A lone methionine lay in the floor of the site, on a sheet bordered by a helix and several loops. It belonged to the target, a PsbP C-terminal domain-containing protein from Bacteroidota. Nothing here was measured: every structure was computed, and changes in binding reflect a model's assessment of each variant's interface.

Target: MKKLTGLIKNNRFLTIICLSIVLMSFDTELKERKVLNGKLSLLLPSSFTLMDNATLLVKYPNVGNRPNEVYTNAIGSVNVAFNHTPNALKESELPQVKEAIKAQLSGTKGVSIINTSETQINNSNYVTVEFISKAIDTEIYNKMFITVLDGKLLLGTFNCKKGDLDEWKSISVKIVNSIKK

Starting binder: MTFEEFQELFEDMTPEEFLEYQKEFDEEFEKLKKNANSLDGILSAIQLLILFMILNQRYFWKPDE

Predicted starting complex, target first:
Amino acid sequence: MKKLTGLIKNNRFLTIICLSIVLMSFDTELKERKVLNGKLSLLLPSSFTLMDNATLLVKYPNVGNRPNEVYTNAIGSVNVAFNHTPNALKESELPQVKEAIKAQLSGTKGVSIINTSETQINNSNYVTVEFISKAIDTEIYNKMFITVLDGKLLLGTFNCKKGDLDEWKSISVKIVNSIKK
Amino acid sequence: MTFEEFQELFEDMTPEEFLEYQKEFDEEFEKLKKNANSLDGILSAIQLLILFMILNQRYFWKPDE
């Protein structure tokens, strides 16, 4: 007889699993990028590119929420967007921003809050907000970071499908924690 | 139009209807920017921006195929 069936299975599955783990580790090389005409730097995946204006207009048809810049992967499924608006803002007002956003999202259908926080990133004060929002056929994870840049509102957002969070959650933390003004 | 009134309009709205209302949203956002001298005005502008982001995801989130 034999008990070698596990040996054959282990050899091939073990090799495939090890290669898959190694390949997943190579998926995400982060490189420093300067964004918003050099007003910020942060780490972004090296494969991300600046969304062109034609695509920006299609994906963000509403002028009021259209970001100044979006950095995205090849298929547009993982995005880092920046809104730098003329709304005057002081760092002393960030706690009230956090509470207003928390109240808003708590009352918004199709939204589930994960976290709201005040934090320092590289010596600057931020409000950070994580939430899930429903789309037509999927759920979207959002990590927002809000601060003051040149006396005005900066609202940045990392987003991806909720189903992709096992891959992207830790990367999103590295991206946001790398931001320098 | 208030933030709550816009939110109520969108519960039954089609994507085509959302695009038709975007001019009204942009007009209300411009009004709030002009009133950004007060904390309440600034907070309302931030809330409206975030509402637009959420609704944009609801109606227009499509990775390229």
């Amino acid at each position: 007889m034999k008990k070698l069936t596990g040996l054959i299975k282990n050899n091939r599955f073990l090799t495939i699993i090890c290669l898959s783990i190694v390949l997943m580790s190579f998926d995400t090389e982060l490189k420093e990028r300067k964004v918003l005409n050099g007003k910020l730097s942060l780490l972004l995946p090296s494969s991300f590119t600046l969304m062109d204006n034609a695509t920006l207009l299609v994906k963000y048809p509403n002028v009021g929420n259209r970001p100044n810049e979006v950095y995205t992967n090849a298929i547009g499924s993982v995005n880092v967007a920046f809104n730098h608006t003329p709304n005057a803002l002081k760092e002393s007002e960030l706690p009230q921003v956090k509470e207003a956003i928390k109240a808003q999202l708590s009352g918004t259908k199709g939204v589930s809050i994960i976290n709201t926080s005040e934090t320092q990133i590289n010596n600057s004060n931020y409000v950070t907000v994580e939430f899930i929002s429903k789309a037509i056929d999927t759920e979207i994870y959002n990590k927002m970071f809000i601060t003051v840049l040149d006396g005005k509102l900066l609202l940045g957002t990392f987003n991806c499908k909720k189903g992709d969070l096992d891959e992207w959650k830790s990367i999103s933390v590295k991206i946001v924690n790398s931001i320098k003004k | 139009m208030t933030f709550e009134e816009f939110q109520e309009l969108f519960e039954d709205m089609t994507p085509e209807e959302f695009l038709e209302y975007q001019k009204e949203f942009d007009e209300e956002f411009e009004k709030l920017k002009k009133n950004a001298n007060s904390l309440d005005g600034i907070l309302s502008a931030i809330q409206l921006l975030i509402l637009f982001m959420i609704l944009n995801q609801r109606y227009f989130w499509k990775p390229d195929e």

The 65-residue binder laid helix 3 across the sheet, with helix 2 beside the target's P61–N65 loop and helix 1 near the target's Q104 and G107. All mutations were in the binder, and each mutant was built on the template, the best design up to that point.

The first mutant combined E11→Q, L51→A and M53→H, and its predicted affinity was about level with the template's. On helix 3, M53 had rested on target L155 and T157, whereas histidine hydrogen-bonded to target N142 and lay against M144 and T157. Loop residue Q11 gained a bond to the target's G107 backbone, and position 51 hardly reached the target either way. The template was unchanged.

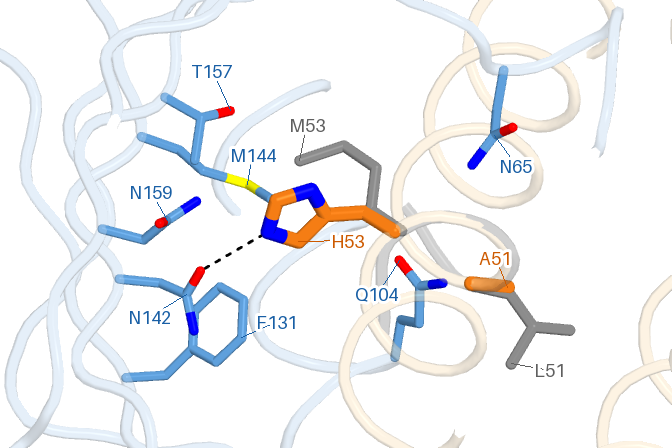
M53→H and L51→A near target N142, M144 and Q104, with old side chains gray, new ones orange and target residues blue. Dashes in these pictures mark polar contacts in a single prediction; the description keeps to bonds found in a majority of the models.

With L43→A and F52→Y in place, modelled binding was worse than the template's. Both sat on helix 3. Leucine had covered target Q96, V97 and A100, but alanine only grazed A100. That lost hydrophobic contact may have outweighed the tyrosine's new hydrogen bond to target N62.

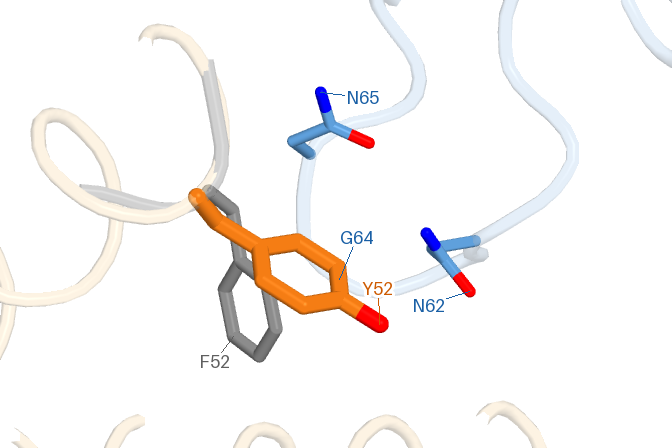
F52→Y beside target N62, G64 and N65.

The mutant carrying F3→Y, E30→I and F60→L was expected to bind more tightly, and it became the template. On helix 2, E30 had lacked a lasting contact, while isoleucine settled against target V63, a suitably nonpolar partner. L60 kept the phenylalanine's contact with target P61, and Y3 lost its hold on target Q104. I30 offered a plausible explanation, though it was never tested alone.

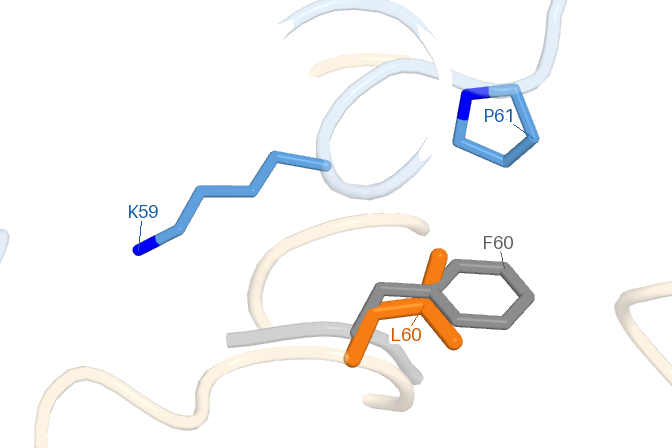
F60→L beside target K59 and P61.

For Q47→L with P63→K, predicted affinity went down. Midway along helix 3, Q47 had hydrogen-bonded to the target's A100 backbone. Leucine nestled against target A100, I101 and Q104 but could not make that side-chain bond. In the tail, position 63 moved from target S77 to D137 and the K161 backbone.

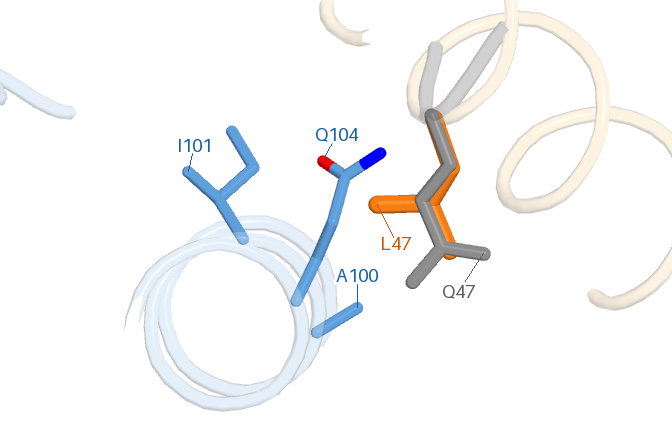
Q47→L among target A100, I101 and Q104.

With Q47→L and M53→H together, the model had the target held less well. The bond to target A100 vanished again, and H53 touched only target M144, where methionine had also reached F131 and T157. Two setbacks sharing L47 suggested that this position benefited from a hydrogen-bond donor.

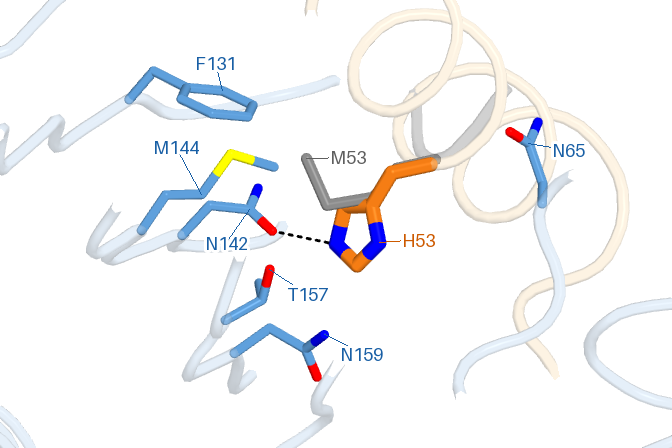
M53→H near target F131, M144 and T157.

The I46→L, M53→H mutant was predicted to bind more tightly and took over as the template. On helix 3, L46 kept target I101 and L153 but let go of V97. H53 now hydrogen-bonded to target N83 while resting on M144, suiting a floor that mixed polar and greasy groups. Binder Y3 also gained a bond to target Q104. Since H53 had appeared in level, worse and better mutants, the gain could only be credited to the pair.

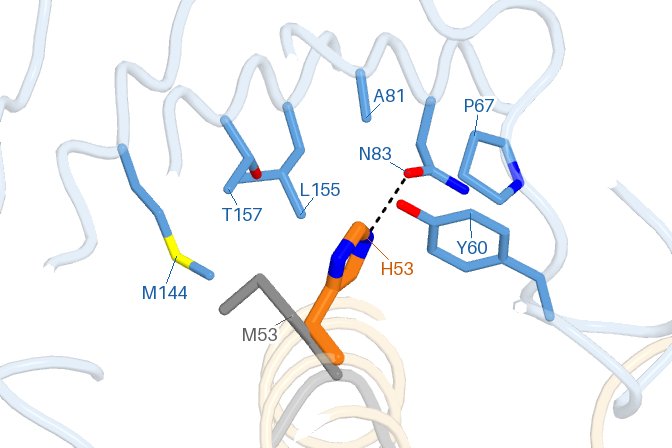
M53→H near target N83, M144 and L155.

Next came E11→Q, N56→Y and L60→N, and predicted affinity fell sharply. In this template E11 formed a salt bridge with target K109, which glutamine replaced with bonds to the target backbone. Near the end of helix 3, N56 had only brushed the target, whereas tyrosine pressed on its K59 and Y60. N60 lost target P61, whose nonpolar ring probably suited leucine better.

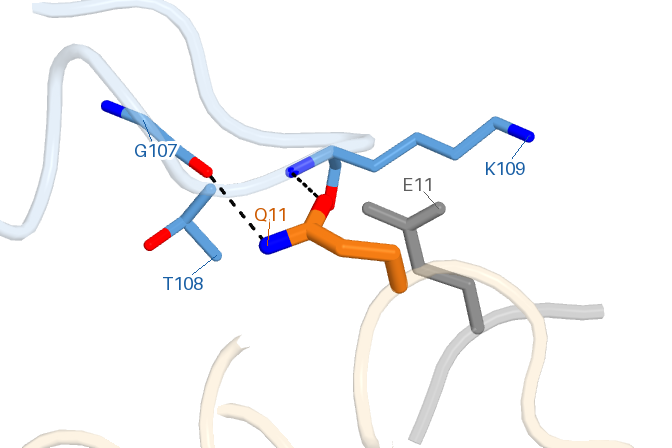
E11→Q near target G107, T108 and K109, with the old binder laid onto the new pose.

With L49→W and H53→N, computed binding weakened. L49 had fitted against target N65, N83 and L155. The larger tryptophan reached target M144 and T157 and bonded to the N65 backbone, but left N83. The shorter N53 lost both of histidine's partners, so extra bulk at one position apparently did not repay the loss at the other.

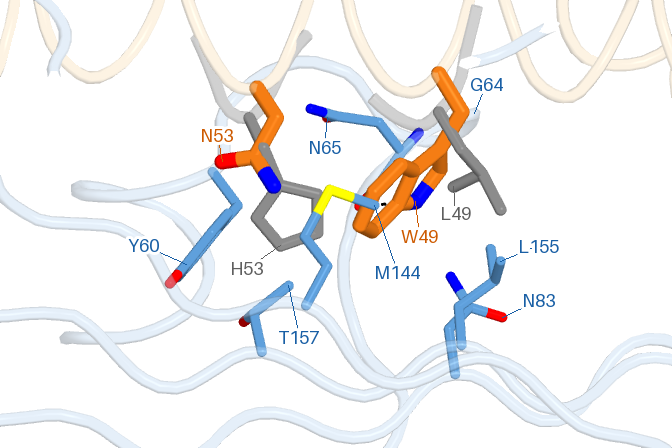
L49→W and H53→N near target N65, N83 and M144.

The K33→A, E65→N mutant was expected to bind far less tightly. From helix 2, K33 had bonded to the target's G64 backbone and lain along T85 and P86, all beyond alanine's reach. At the binder's tip, neutral asparagine gave up the salt bridge to target K59. Either loss could have mattered.

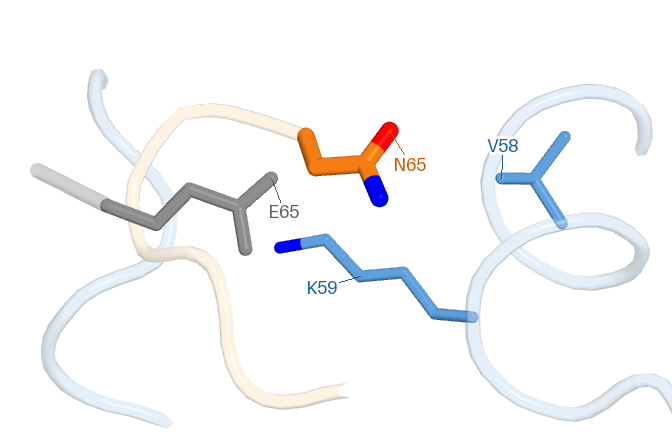
E65→N near target V58 and K59, with the old binder laid onto the new pose.

For D26→M, F29→L and N56→K, predicted affinity dropped steeply. On helix 2, D26 had hydrogen-bonded to target N62 and the V63 backbone, and methionine offered only packing. L29 shifted from target N62 toward N65. K56 bonded to the target's K59 backbone, but also brought positive charge near that lysine, which may have been unfavorable.

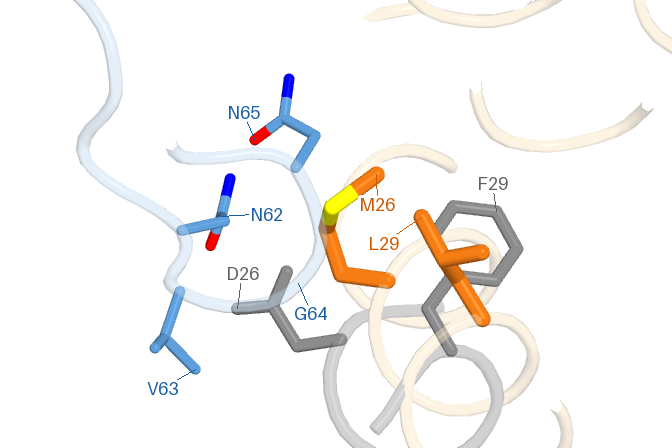
D26→M and F29→L along target N62, V63, G64 and N65.

With E11→M, Q22→Y and F29→L, the modelled grip was weaker. M11 still touched target K109 but had no charge to pair with it. On helix 2, Q22 had hydrogen-bonded to both the side chain and backbone of target N62, a network that tyrosine exchanged for a bond to N65. L29 again left target N62, so loosening around that residue was a possible cause.

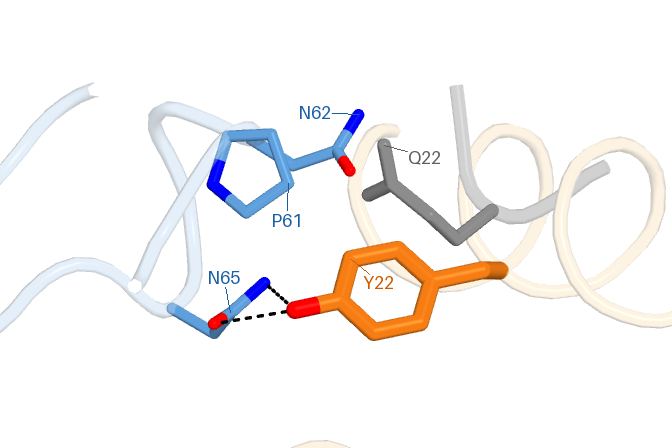
Q22→Y beside target P61, N62 and N65.

The N56→E, E65→Q mutant was likewise predicted to bind less tightly. E56 lay against target Y60 and P61, while Q65 kept no stable contact. The new acid did not replace the tail's lost salt bridge to target K59.

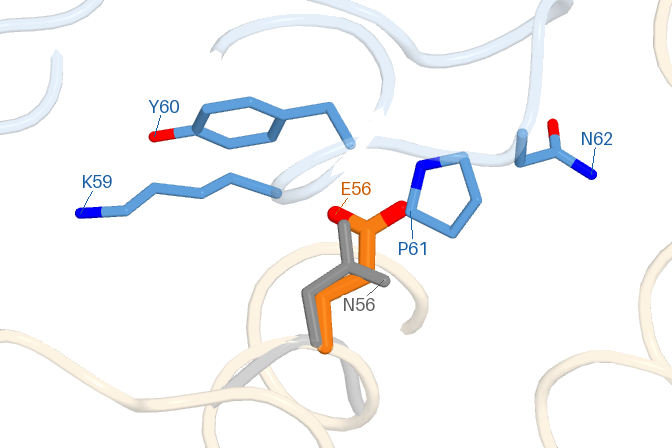
N56→E near target K59, Y60 and P61.

For E11→D, I54→F and Q57→N, predicted affinity was far lower. D11 preserved the salt bridge to target K109. On helix 3, F54 kept target V111 but traded F131 for T108 and S133. Q57 had hydrogen-bonded to target S133 and N142, and asparagine, one carbon shorter, bonded to neither, suggesting that reach mattered here.

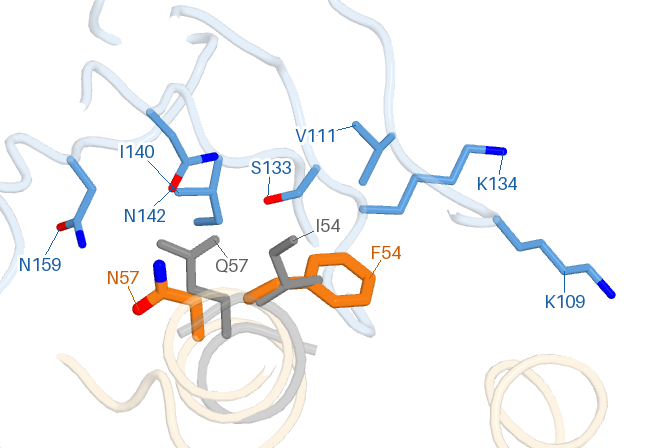
I54→F and Q57→N near target V111, S133 and N142.

With Q7→L, N56→L and Q57→M, modelled binding was much worse. On helix 1, Q7 had bonded to the backbone of target G107 and K109, whereas leucine found no lasting partner. L56 leaned on target Y60. M57 had the length to keep target I140 but lost the bonds to S133 and N142, hinting that polarity mattered as well.

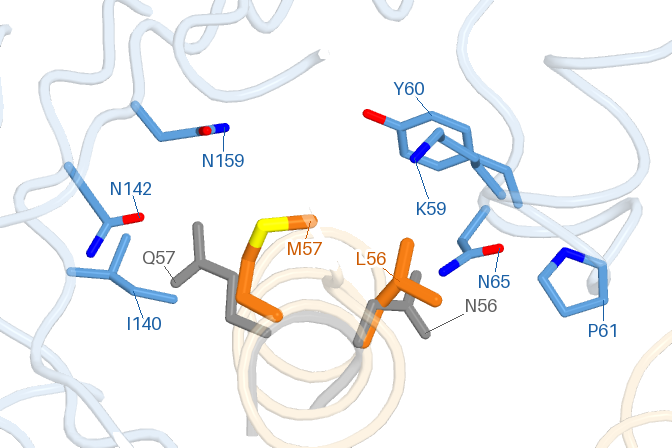
Q57→M and N56→L near target Y60, I140 and N142.

The Q7→L, E11→Q mutant was expected to bind far more weakly. Both new residues merely skimmed the target's G107–K109 stretch, losing the backbone bonds and the salt bridge together. With no notable change elsewhere, this patch seemed important, although the two contributions could not be separated.

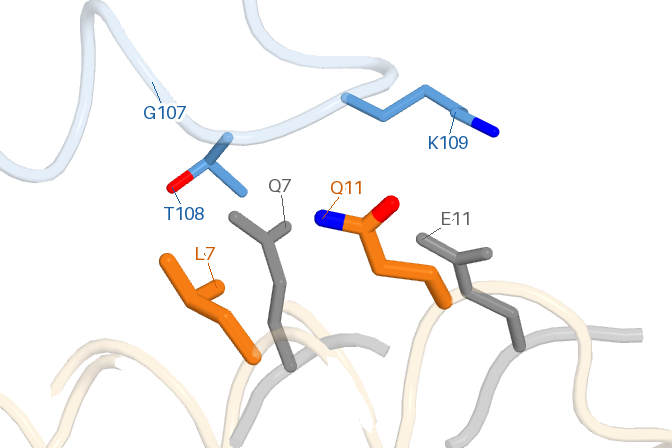
Q7→L and E11→Q beside target G107, T108 and K109.

For N56→Y with E65→Q, predicted affinity fell a long way. Y56 rested on target Y60, and the salt bridge to target K59 was gone again. This mutant differed from the earlier E56/Q65 pair only at position 56, so tyrosine appeared less well tolerated there than glutamate. The direct contacts did not explain why.

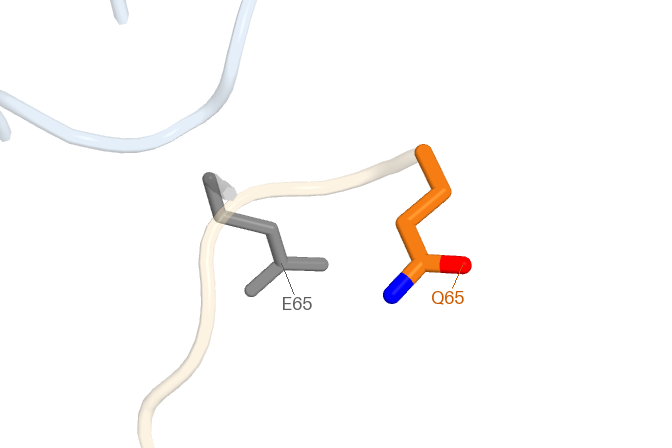
E65→Q, with the old binder laid onto the new pose and no target residue close enough to be drawn.

With Y3→F, D26→S and R58→L, computed binding was far poorer. In this template Y3 hydrogen-bonded to target Q104 and T108, and removing its hydroxyl left only packing on Q104. S26 scarcely reached target N62 and V63. On helix 3, L58 gave up arginine's bond to the target's K109 backbone for contact with K134. The combined loss of polar anchors was a likely cause.

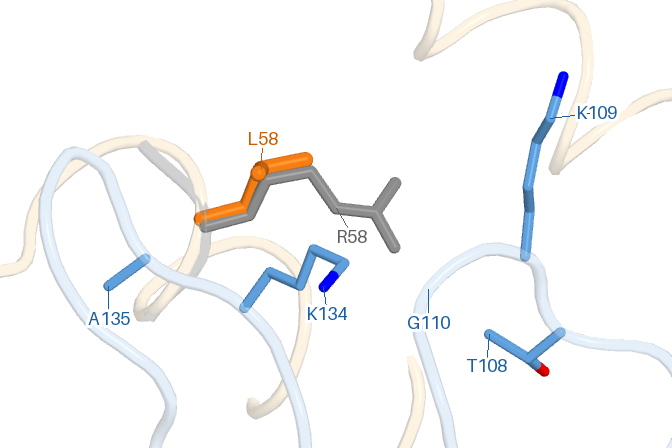
R58→L near target K109, K134 and A135.

The best design overall was therefore the I46→L, M53→H mutant, which also inherited F3→Y, E30→I and F60→L. Its interface was modelled with confidence, and it was predicted to bind far better than the start.

Final binder: MTYEEFQELFEDMTPEEFLEYQKEFDEEFIKLKKNANSLDGILSALQLLILFHILNQRYLWKPDE

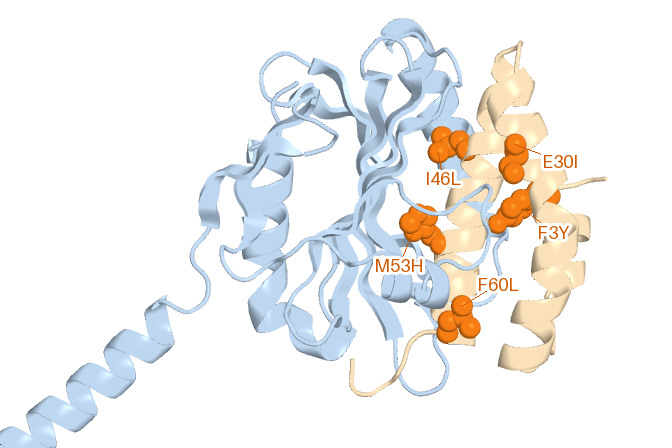
The final complex, with the target pale blue, the binder pale orange and side chains that differ from the start as orange spheres.

Although no mutation was tested singly, the predictions favored a hydrophobic face on helix 3, with binder L43, L46, I50 and I54 covering target V97, I101, M144 and F131, and L49 on target L155. They favored polar side chains of the right length within that face: binder Q47 for the target's A100 backbone, H53 (alongside L46) for target N83, and Q57 for target S133 and N142.

Around the edges, they favored hydrogen-bonding groups at binder positions 3, 7 and 58 for the target's Q104–K109 stretch, and at 22, 26 and 33 for its N62–G64 loop. Nonpolar I30 and L60 suited target V63 and P61, while acids at binder positions 11 and 65 paired with target K109 and K59. They disfavored mutants that shortened these anchors, swapped them for greasy side chains, neutralized the tail's acid or enlarged binder N56, even when new contacts appeared in exchange.